Interviewer: How does a nanobody grip a surface where greasy helical side chains lie among charged ones, beside a loop carrying a tyrosine? That is the problem posed by this bacterial hemerythrin-like domain-containing protein.

The target sequence: MPKSAREALEGEHERLRAAVSRLREALSGADGRSPEIAEALSRLADELFQHEASEAWRVLAGARFEGEHLSLRSLARDLRTVWDDPQAYPFPHAARLAMTLADGVSAHLDLEAAELLR

The starting nanobody: EVQLVESGGGLVQAGDSLRLSCTASGRVLLSSPMAWFRQAPGKEREFVSVIVRAFGIIDYADSVRGRFSISADSAKNTVYLQMNSLKPEDTAVYYCAVSKRFDDDYYRLEEVYDHWGQGTQVTVSS

Predicted structure:
């Protein structure tokens, strides 16, 4: 169990960065939907949900990052819709949205770490 | 199934400002381009501006760059076109459009857009 809000947040960030890295690697050079990409997306979505629901960032910053978490959740929700309907949304669209989520999470973690973990 | 309703058009004088709104009746994905086109009498419909919220893309036709500004309010499912320093040449019916597809090279082409509003008239007198 983490002993402080800061330690808990550091753990969340480590798992999120790993999920982002796995997703970027799965997308690299990909030309279609695959189980590997789907699993990486699911893991990132799960870690993002757990981070959003966590008390760690709220203890450290109140509502400061609530808007950013909401924006990332909206992007993840749209990605699920896009991913689950390949006839309406070809892979290049789905892949770009997945990369956009990865970049958005990465940028958010950088900002959160700079403000709350330094 | 998405319906788009434009509003905010009207008669103004050259140099005035006007803000157009386009509200969608269904969910529009953050990755879906939302664009403004316009058609002056006797002319082909032409691209004005686009926003793709998910990708941070905002673009303008050269004829309006620096004078027009596109923005979105996701909570209200609405995109706006702020039109400043209006000229008589801006007189047209303005149309809002949305596409389910995204292609960086083609979002300026009207053929990419699946859903169109009825249009709102903007008239700029000298």
């Amino acid at each position: 169990m983490p002993k402080s809000a800061r330690e808990a947040l550091e753990g969340e960030h480590e798992r999120l960065r790993a999920a982002v890295s796995r997703l970027r690697e799965a997308l690299s050079g990909a030309d279609g939907r695959s189980p590997e990409i789907a699993e990486a997306l699911s893991r990132l979505a799960d870690e993002l949900f757990q981070h959003e629901a966590s008390e760690a960032w709220r203890v450290l910053a109140g509502a400061r990052f609530e808007g950013e978490h909401l924006s990332l959740r909206s992007l993840a929700r749209d990605l699920r819709t896009v991913w689950d309907d390949p006839q309406a949304y070809p892979f290049p669209h789905a892949a770009r949205l997945a990369m956009t989520l990865a970049d958005g999470v990465s940028a958010h973690l950088d900002l959160e770490a700079a403000e709350l973990l330094r | 199934e998405v319906q788009l309703v434009e509003s905010g058009g009207g008669l103004v004088q050259a140099g005035d400002s006007l803000r157009l709104s386009c509200t969608a009746s269904g969910r529009v994905l953050l990755s879906s381009p939302m664009a403004w086109f316009r058609q002056a009498p006797g002319k082909e419909r032409e691209f004005v501006s686009v926003i793709v919220r998910a990708f941070g893309i905002i673009d303008y036709a050269d004829s309006v760059r620096g004078r027009f500004s596109i923005s979105a309010d996701s909570a209200k499912n609405t995109v706006y076109l702020q039109m400043n320093s209006l000229k008589p040449e801006d007189t047209a019916v303005y149309y809002c459009a949305v596409s389910k597809r995204f292609d960086d090279d083609y979002y300026r082409l009207e053929e990419v857009y699946d859903h169109w509003g009825q249009g709102t008239q903007v008239t700029v007198s000298s």

Designer: The structures are models, and every effect on binding is predicted from them rather than measured. Numbering is sequential along each chain, with no antibody scheme. At the start, the binder's CDR1 lies against target D78, Y89 and H93, its CDR2 covers L97, and its CDR3 reaches R96. Each step is compared with the parent sequence, the best design so far.

Interviewer: Real talk, is A54H in CDR2 bad news for binding?

Designer: Yes, predicted binding suffers badly. Binder A54 only grazes target L75, L97 and T100, and with histidine no reliable complex emerges. There is probably too little room for a polar ring.

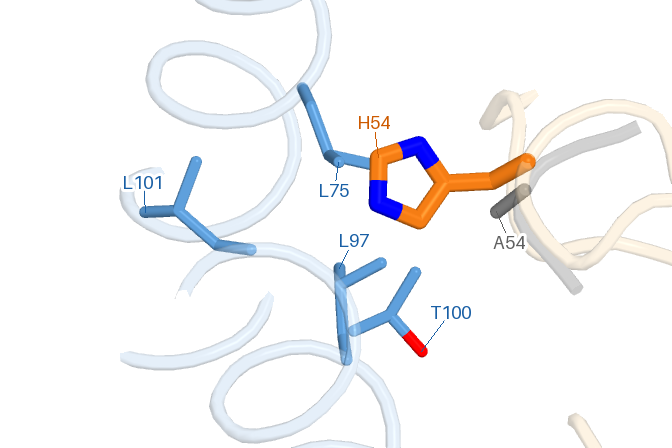
A54H, overlaid on the parent's pose near target L75, L97, T100 and L101, with the old side chain gray, the new orange and target residues blue. Each close-up shows one of several predicted models, with close polar atoms joined by dashes; a bond that most other predictions lack is treated as absent in the text.

Interviewer: Do L29I in CDR1, plus A54V and F55Y in CDR2, leave binding unchanged?

Designer: No, predicted binding goes down. Binder I29 keeps target D78 and Y89 but loses T81. V54 now touches target L97, while Y55 gives up that contact. Binder K100 gains target Y89, but binder L30 leaves S74 and L75. Disturbed hydrophobic packing may be the cost, though no single replacement can be blamed.

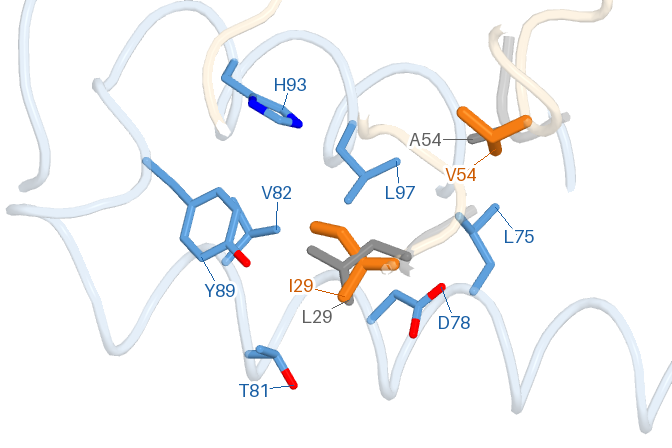
L29I and A54V near target L75, D78, Y89 and L97.

Interviewer: Will the target be bound less tightly after R27A and L30I in CDR1, with D104F in CDR3?

Designer: Yes, far less tightly in the prediction, with no dependable pose. In the parent, binder R27 and D104 form salt bridges with target D78 and R96, and L30 rests on target S74 and L75. Removing both charge pairs plausibly hurts, but reshaping L30 could too.

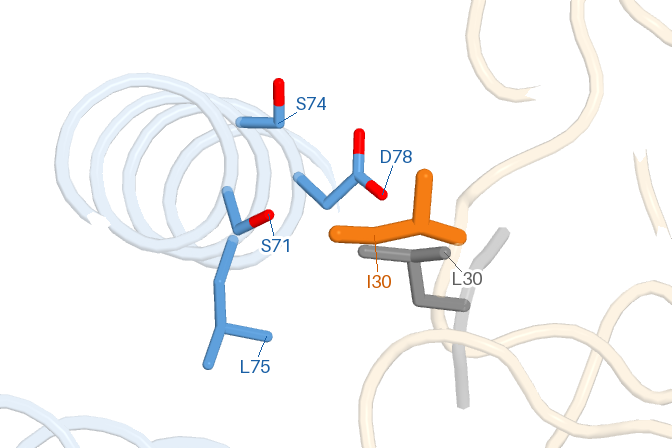
L30I near target S71, S74, L75 and D78.

Interviewer: What does F55N do to the binder's affinity?

Designer: It lowers predicted affinity. The phenylalanine covers target R96, L97 and T100, whereas asparagine just brushes T100. Binder F102 gains contacts, while L29 and S31 lose some. A small polar amide seems a poor substitute for a ring over that leucine.

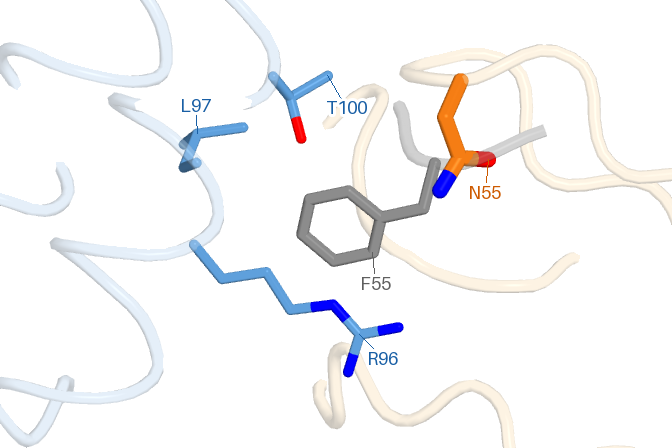
F55N beside target R96, L97 and T100.

Interviewer: Are V28I and M34I in CDR1, with D104E, bad news?

Designer: No, good news: predicted binding rises, and all three enter the parent sequence. Binder positions 28 and 34 make no lasting target contact before or after. E104 keeps the salt bridge to target R96, and binder F102 gains packing and a backbone hydrogen bond with target H93. Glutamate's extra reach might let CDR3 settle better, but the credit belongs to the set.

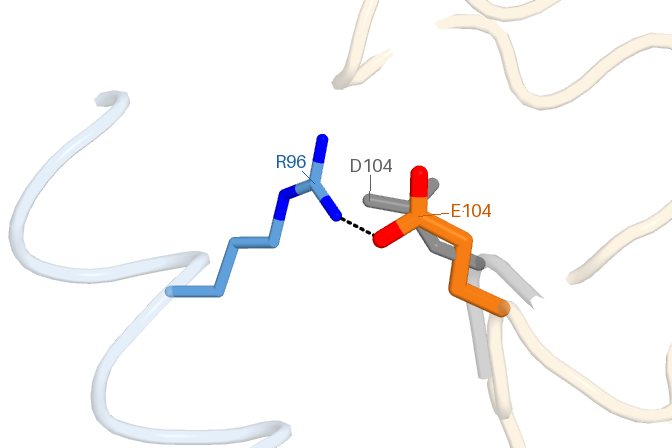
D104E beside target R96.

Interviewer: Do I58R in CDR2, plus S99A and Y106E in CDR3, leave binding unchanged?

Designer: No, computed binding goes up, and these are carried forward too. None touches the target steadily in either version, yet binder K100 now meets target Y89 and binder R101 meets P90. That suggests an indirect effect on how CDR3 sits.

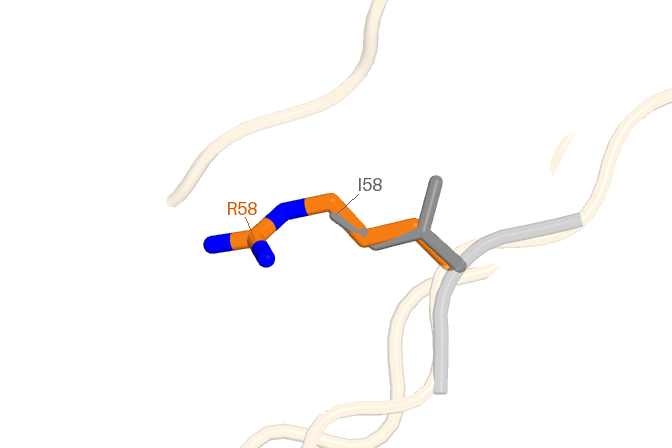
I58R, with no target residue near enough to draw.

Interviewer: Will the target be held less tightly after L30R, F55V and K100I?

Designer: Yes, much less tightly by prediction, and the complex has no convincing arrangement. Binder L30 lies on target L75, F55 on L97 and K100 on Y89. Adding charge at one hydrophobic contact while shrinking another is a likely problem, though the effects cannot be separated.

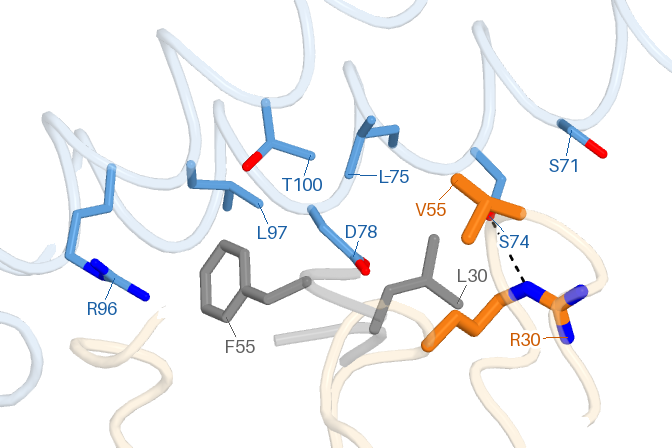
L30R and F55V near target S74, L75, R96 and L97.

Interviewer: What does I57L in CDR2 do to affinity?

Designer: Nothing meaningful; predicted affinity holds steady, and the parent stays. Binder I57 only skims target R96, and leucine makes no lasting contact, so apparently little is at stake.

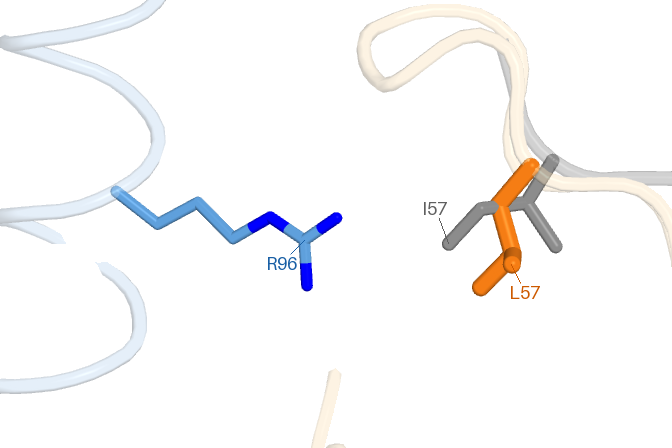
I57L near target R96.

Interviewer: Is L30R, with R101Q and F102L in CDR3, bad news?

Designer: Yes, modelled binding suffers greatly. Binder R30 keeps the backbone hydrogen bond to target D78, which needs no particular side chain, but loses S74 and L75. Q101 trades target P90 for H93, and L102 hardly reaches H93 or R96. Binder S31 also loses its packing, and E104 its salt bridge, so the loosening is widespread.

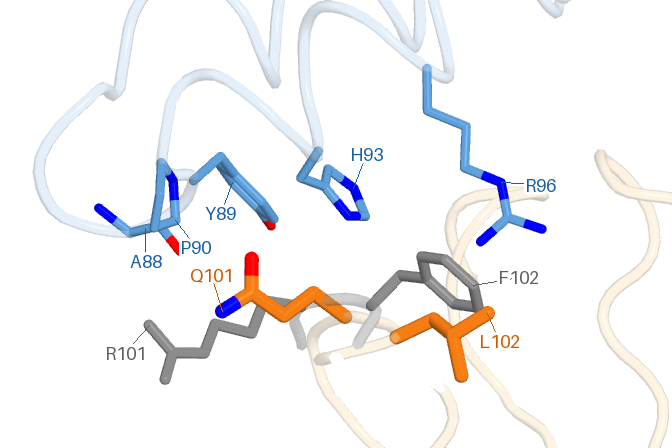
R101Q and F102L near target P90, H93 and R96.

Interviewer: Does F55G leave binding unchanged?

Designer: No, predicted binding drops steeply, with no trustworthy pose. Glycine offers no side chain to cover target R96, L97 and T100, and may make CDR2 floppier. Together with F55N, this suggests the ring is an anchor.

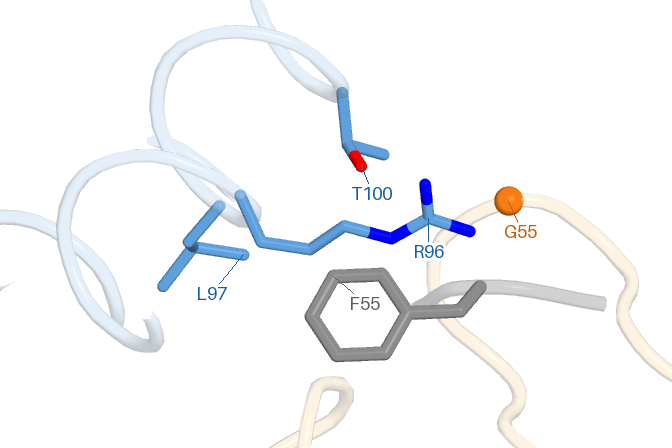
F55G beside target R96, L97 and T100.

Interviewer: Will the target be bound less tightly after R27I, F55W and I57L?

Designer: Yes, the prediction is far weaker, and no reliable complex forms. In the parent, binder R27 lies against the like-charged target R77 but pairs with D78, which isoleucine cannot do. Tryptophan may be too bulky for F55's place. Since I57L alone is neutral, suspicion falls on those two.

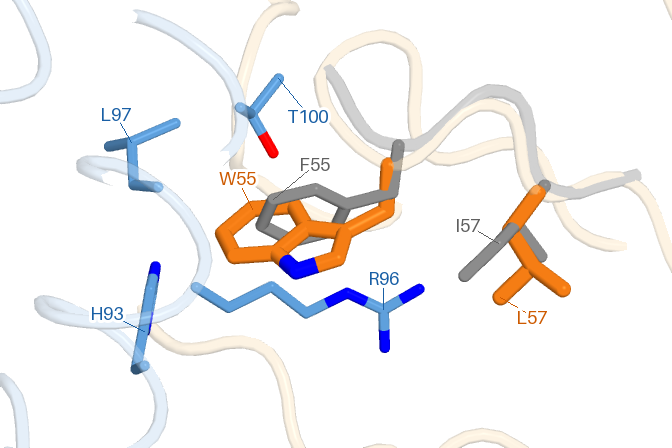
F55W and I57L, overlaid on the parent's pose near target H93, R96, L97 and T100.

Interviewer: What do L29G, L30F and F102L do to affinity?

Designer: They lower predicted affinity sharply. Binder G29 retains only a faint touch on target D78, and F30 exchanges target L75 for S71. L102 leaves target R96 for D78, T81, V82 and Y89, largely the surface L29 used to cover. Filling that vacancy apparently doesn't make up for the original fit.

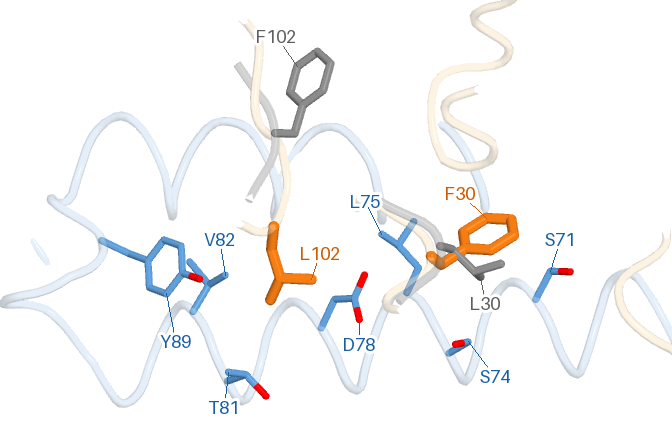
F102L and L30F near target S74, L75, V82 and Y89, with the old binder overlaid on the new pose.

Interviewer: Are L29K, R101A and F102I bad news?

Designer: Yes, predicted binding suffers heavily, and the pose is uncertain. Lysine could pair with target D78, but it would also bring charge into L29's packing against Y89. Meanwhile, the binder gives up the long side chain on target P90 and the ring on H93. Any of these could contribute.

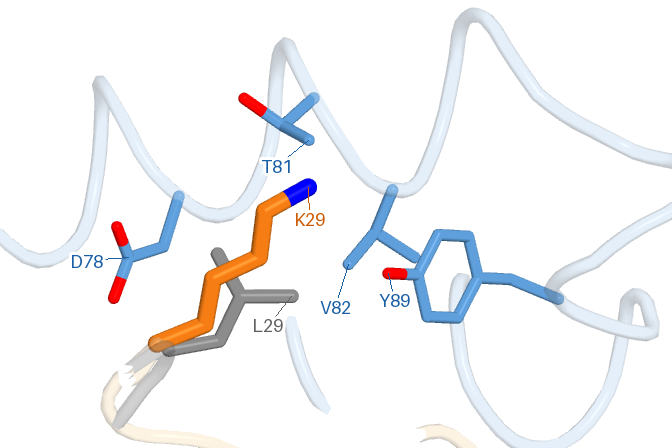
L29K, overlaid on the parent's pose near target D78, T81, V82 and Y89.

Interviewer: Do R27E, R101Y and F102P leave binding unchanged?

Designer: No, computed binding goes far down. Binder Y101 spreads over target A88, Y89, P90 and H93, but E27 and P102 lose steady contact, and binder S31 and K100 shed packing. Glutamate may be repelled by target D78, and proline has neither an aromatic ring nor a backbone NH. More contact at one position doesn't ensure a better interface.

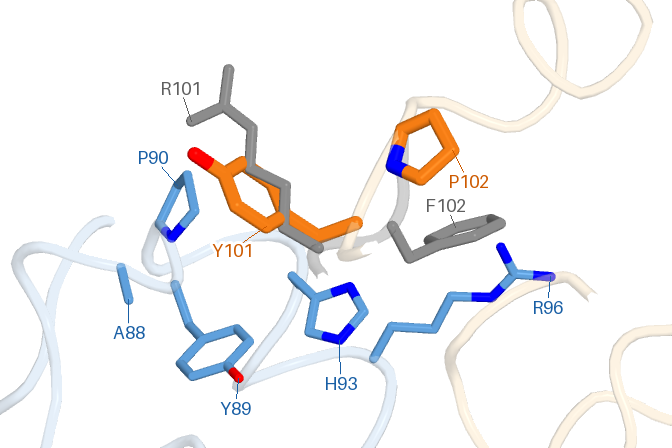
R101Y and F102P near target A88, Y89, P90, H93 and R96.

Interviewer: Will the target be held less tightly after S31G in CDR1?

Designer: Yes, far less tightly in the model. Binder S31 hydrogen-bonds to target H93 and nestles against it and L97. Glycine keeps only a glancing contact with H93, so this small side chain seems to do a lot.

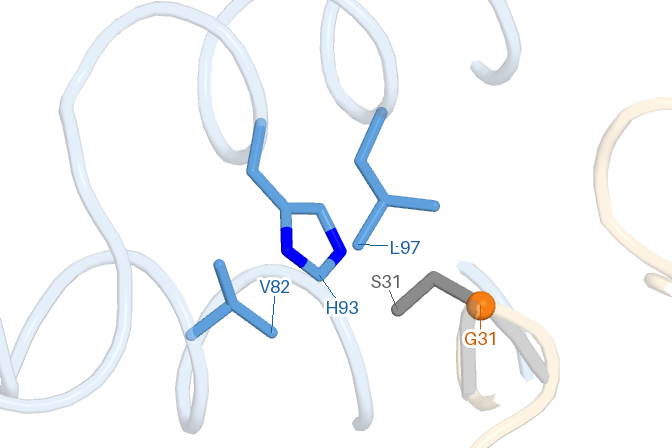
S31G near target V82, H93 and L97.

Interviewer: What does S31R do to affinity?

Designer: It lowers predicted affinity drastically, leaving no credible pose. Arginine can donate hydrogen bonds, but is probably too large for the space beside target H93 and L97. Both results point to a small polar residue here.

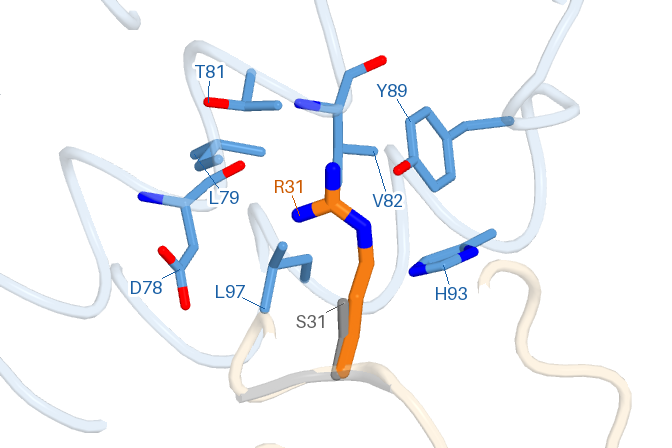
S31R, overlaid on the parent's pose near target D78, V82, Y89, H93 and L97.

Interviewer: Is L29I on its own bad news?

Designer: No, good news: predicted binding rises, and it joins the parent sequence. Isoleucine keeps target D78 and Y89 and loses T81, so the contacts don't explain the gain. This hints that A54V or F55Y caused the earlier decline, although the parent has changed since.

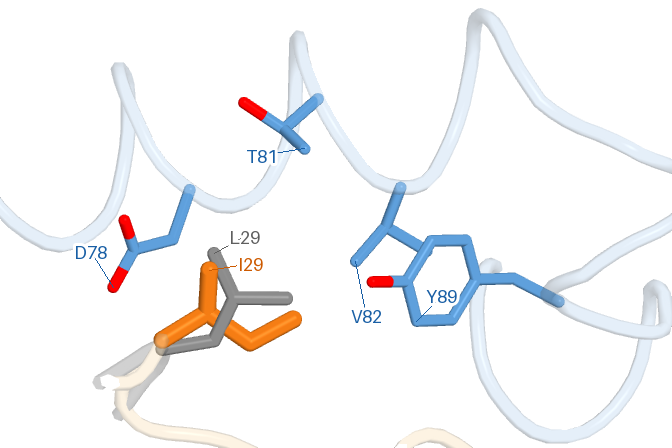
L29I beside target D78, T81, V82 and Y89.

Interviewer: Does I29V leave binding unchanged?

Designer: Yes, predicted binding is about the same, so isoleucine stays. Valine keeps target D78 but loses Y89. Binder L30 gains packing on D78, while K100 loses target A88. The position seems to tolerate a shorter branched side chain.

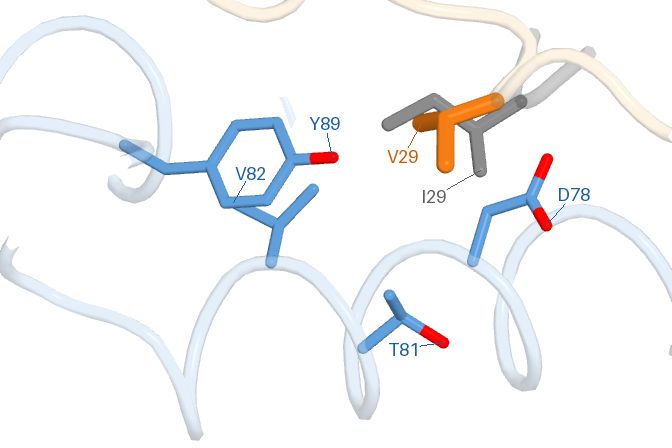
I29V beside target D78, T81, V82 and Y89.

Interviewer: Which design is best overall?

Designer: The one carrying V28I, L29I, M34I, I58R, S99A, D104E and Y106E. It is predicted to bind far better than the start, with a confidently modelled interface.

Its sequence: EVQLVESGGGLVQAGDSLRLSCTASGRIILSSPIAWFRQAPGKEREFVSVIVRAFGIRDYADSVRGRFSISADSAKNTVYLQMNSLKPEDTAVYYCAVAKRFDEDEYRLEEVYDHWGQGTQVTVSS

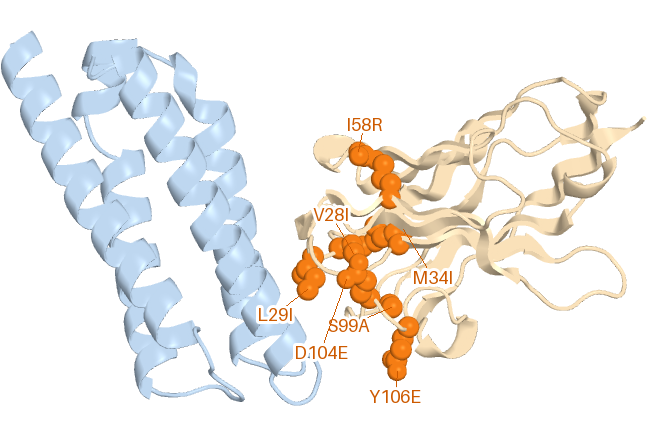
The final complex, with the target pale blue, the binder pale orange and side chains that differ from the start as orange spheres.

Interviewer: So what does this target want from a binder?

Designer: The predictions favor a small hydrogen-bonding serine at binder 31 against target H93, phenylalanine at 55 over R96, L97 and T100, and a branched hydrophobic residue at 29 by D78 and Y89. Those preferences rest on single replacements.

With less certainty, because these positions change only in groups, they favor binder R27 and E104 pairing with target D78 and R96, L30 on L75, F102 on H93 and R96, and K100 and R101 along the loop from A88 to P90. Positions outside the contact surface are also worth varying.

They disfavor histidine at binder 54, glycine or arginine at 31, and small or polar residues at 55, and they warn against combinations that strip away the salt bridges or the ring at 102.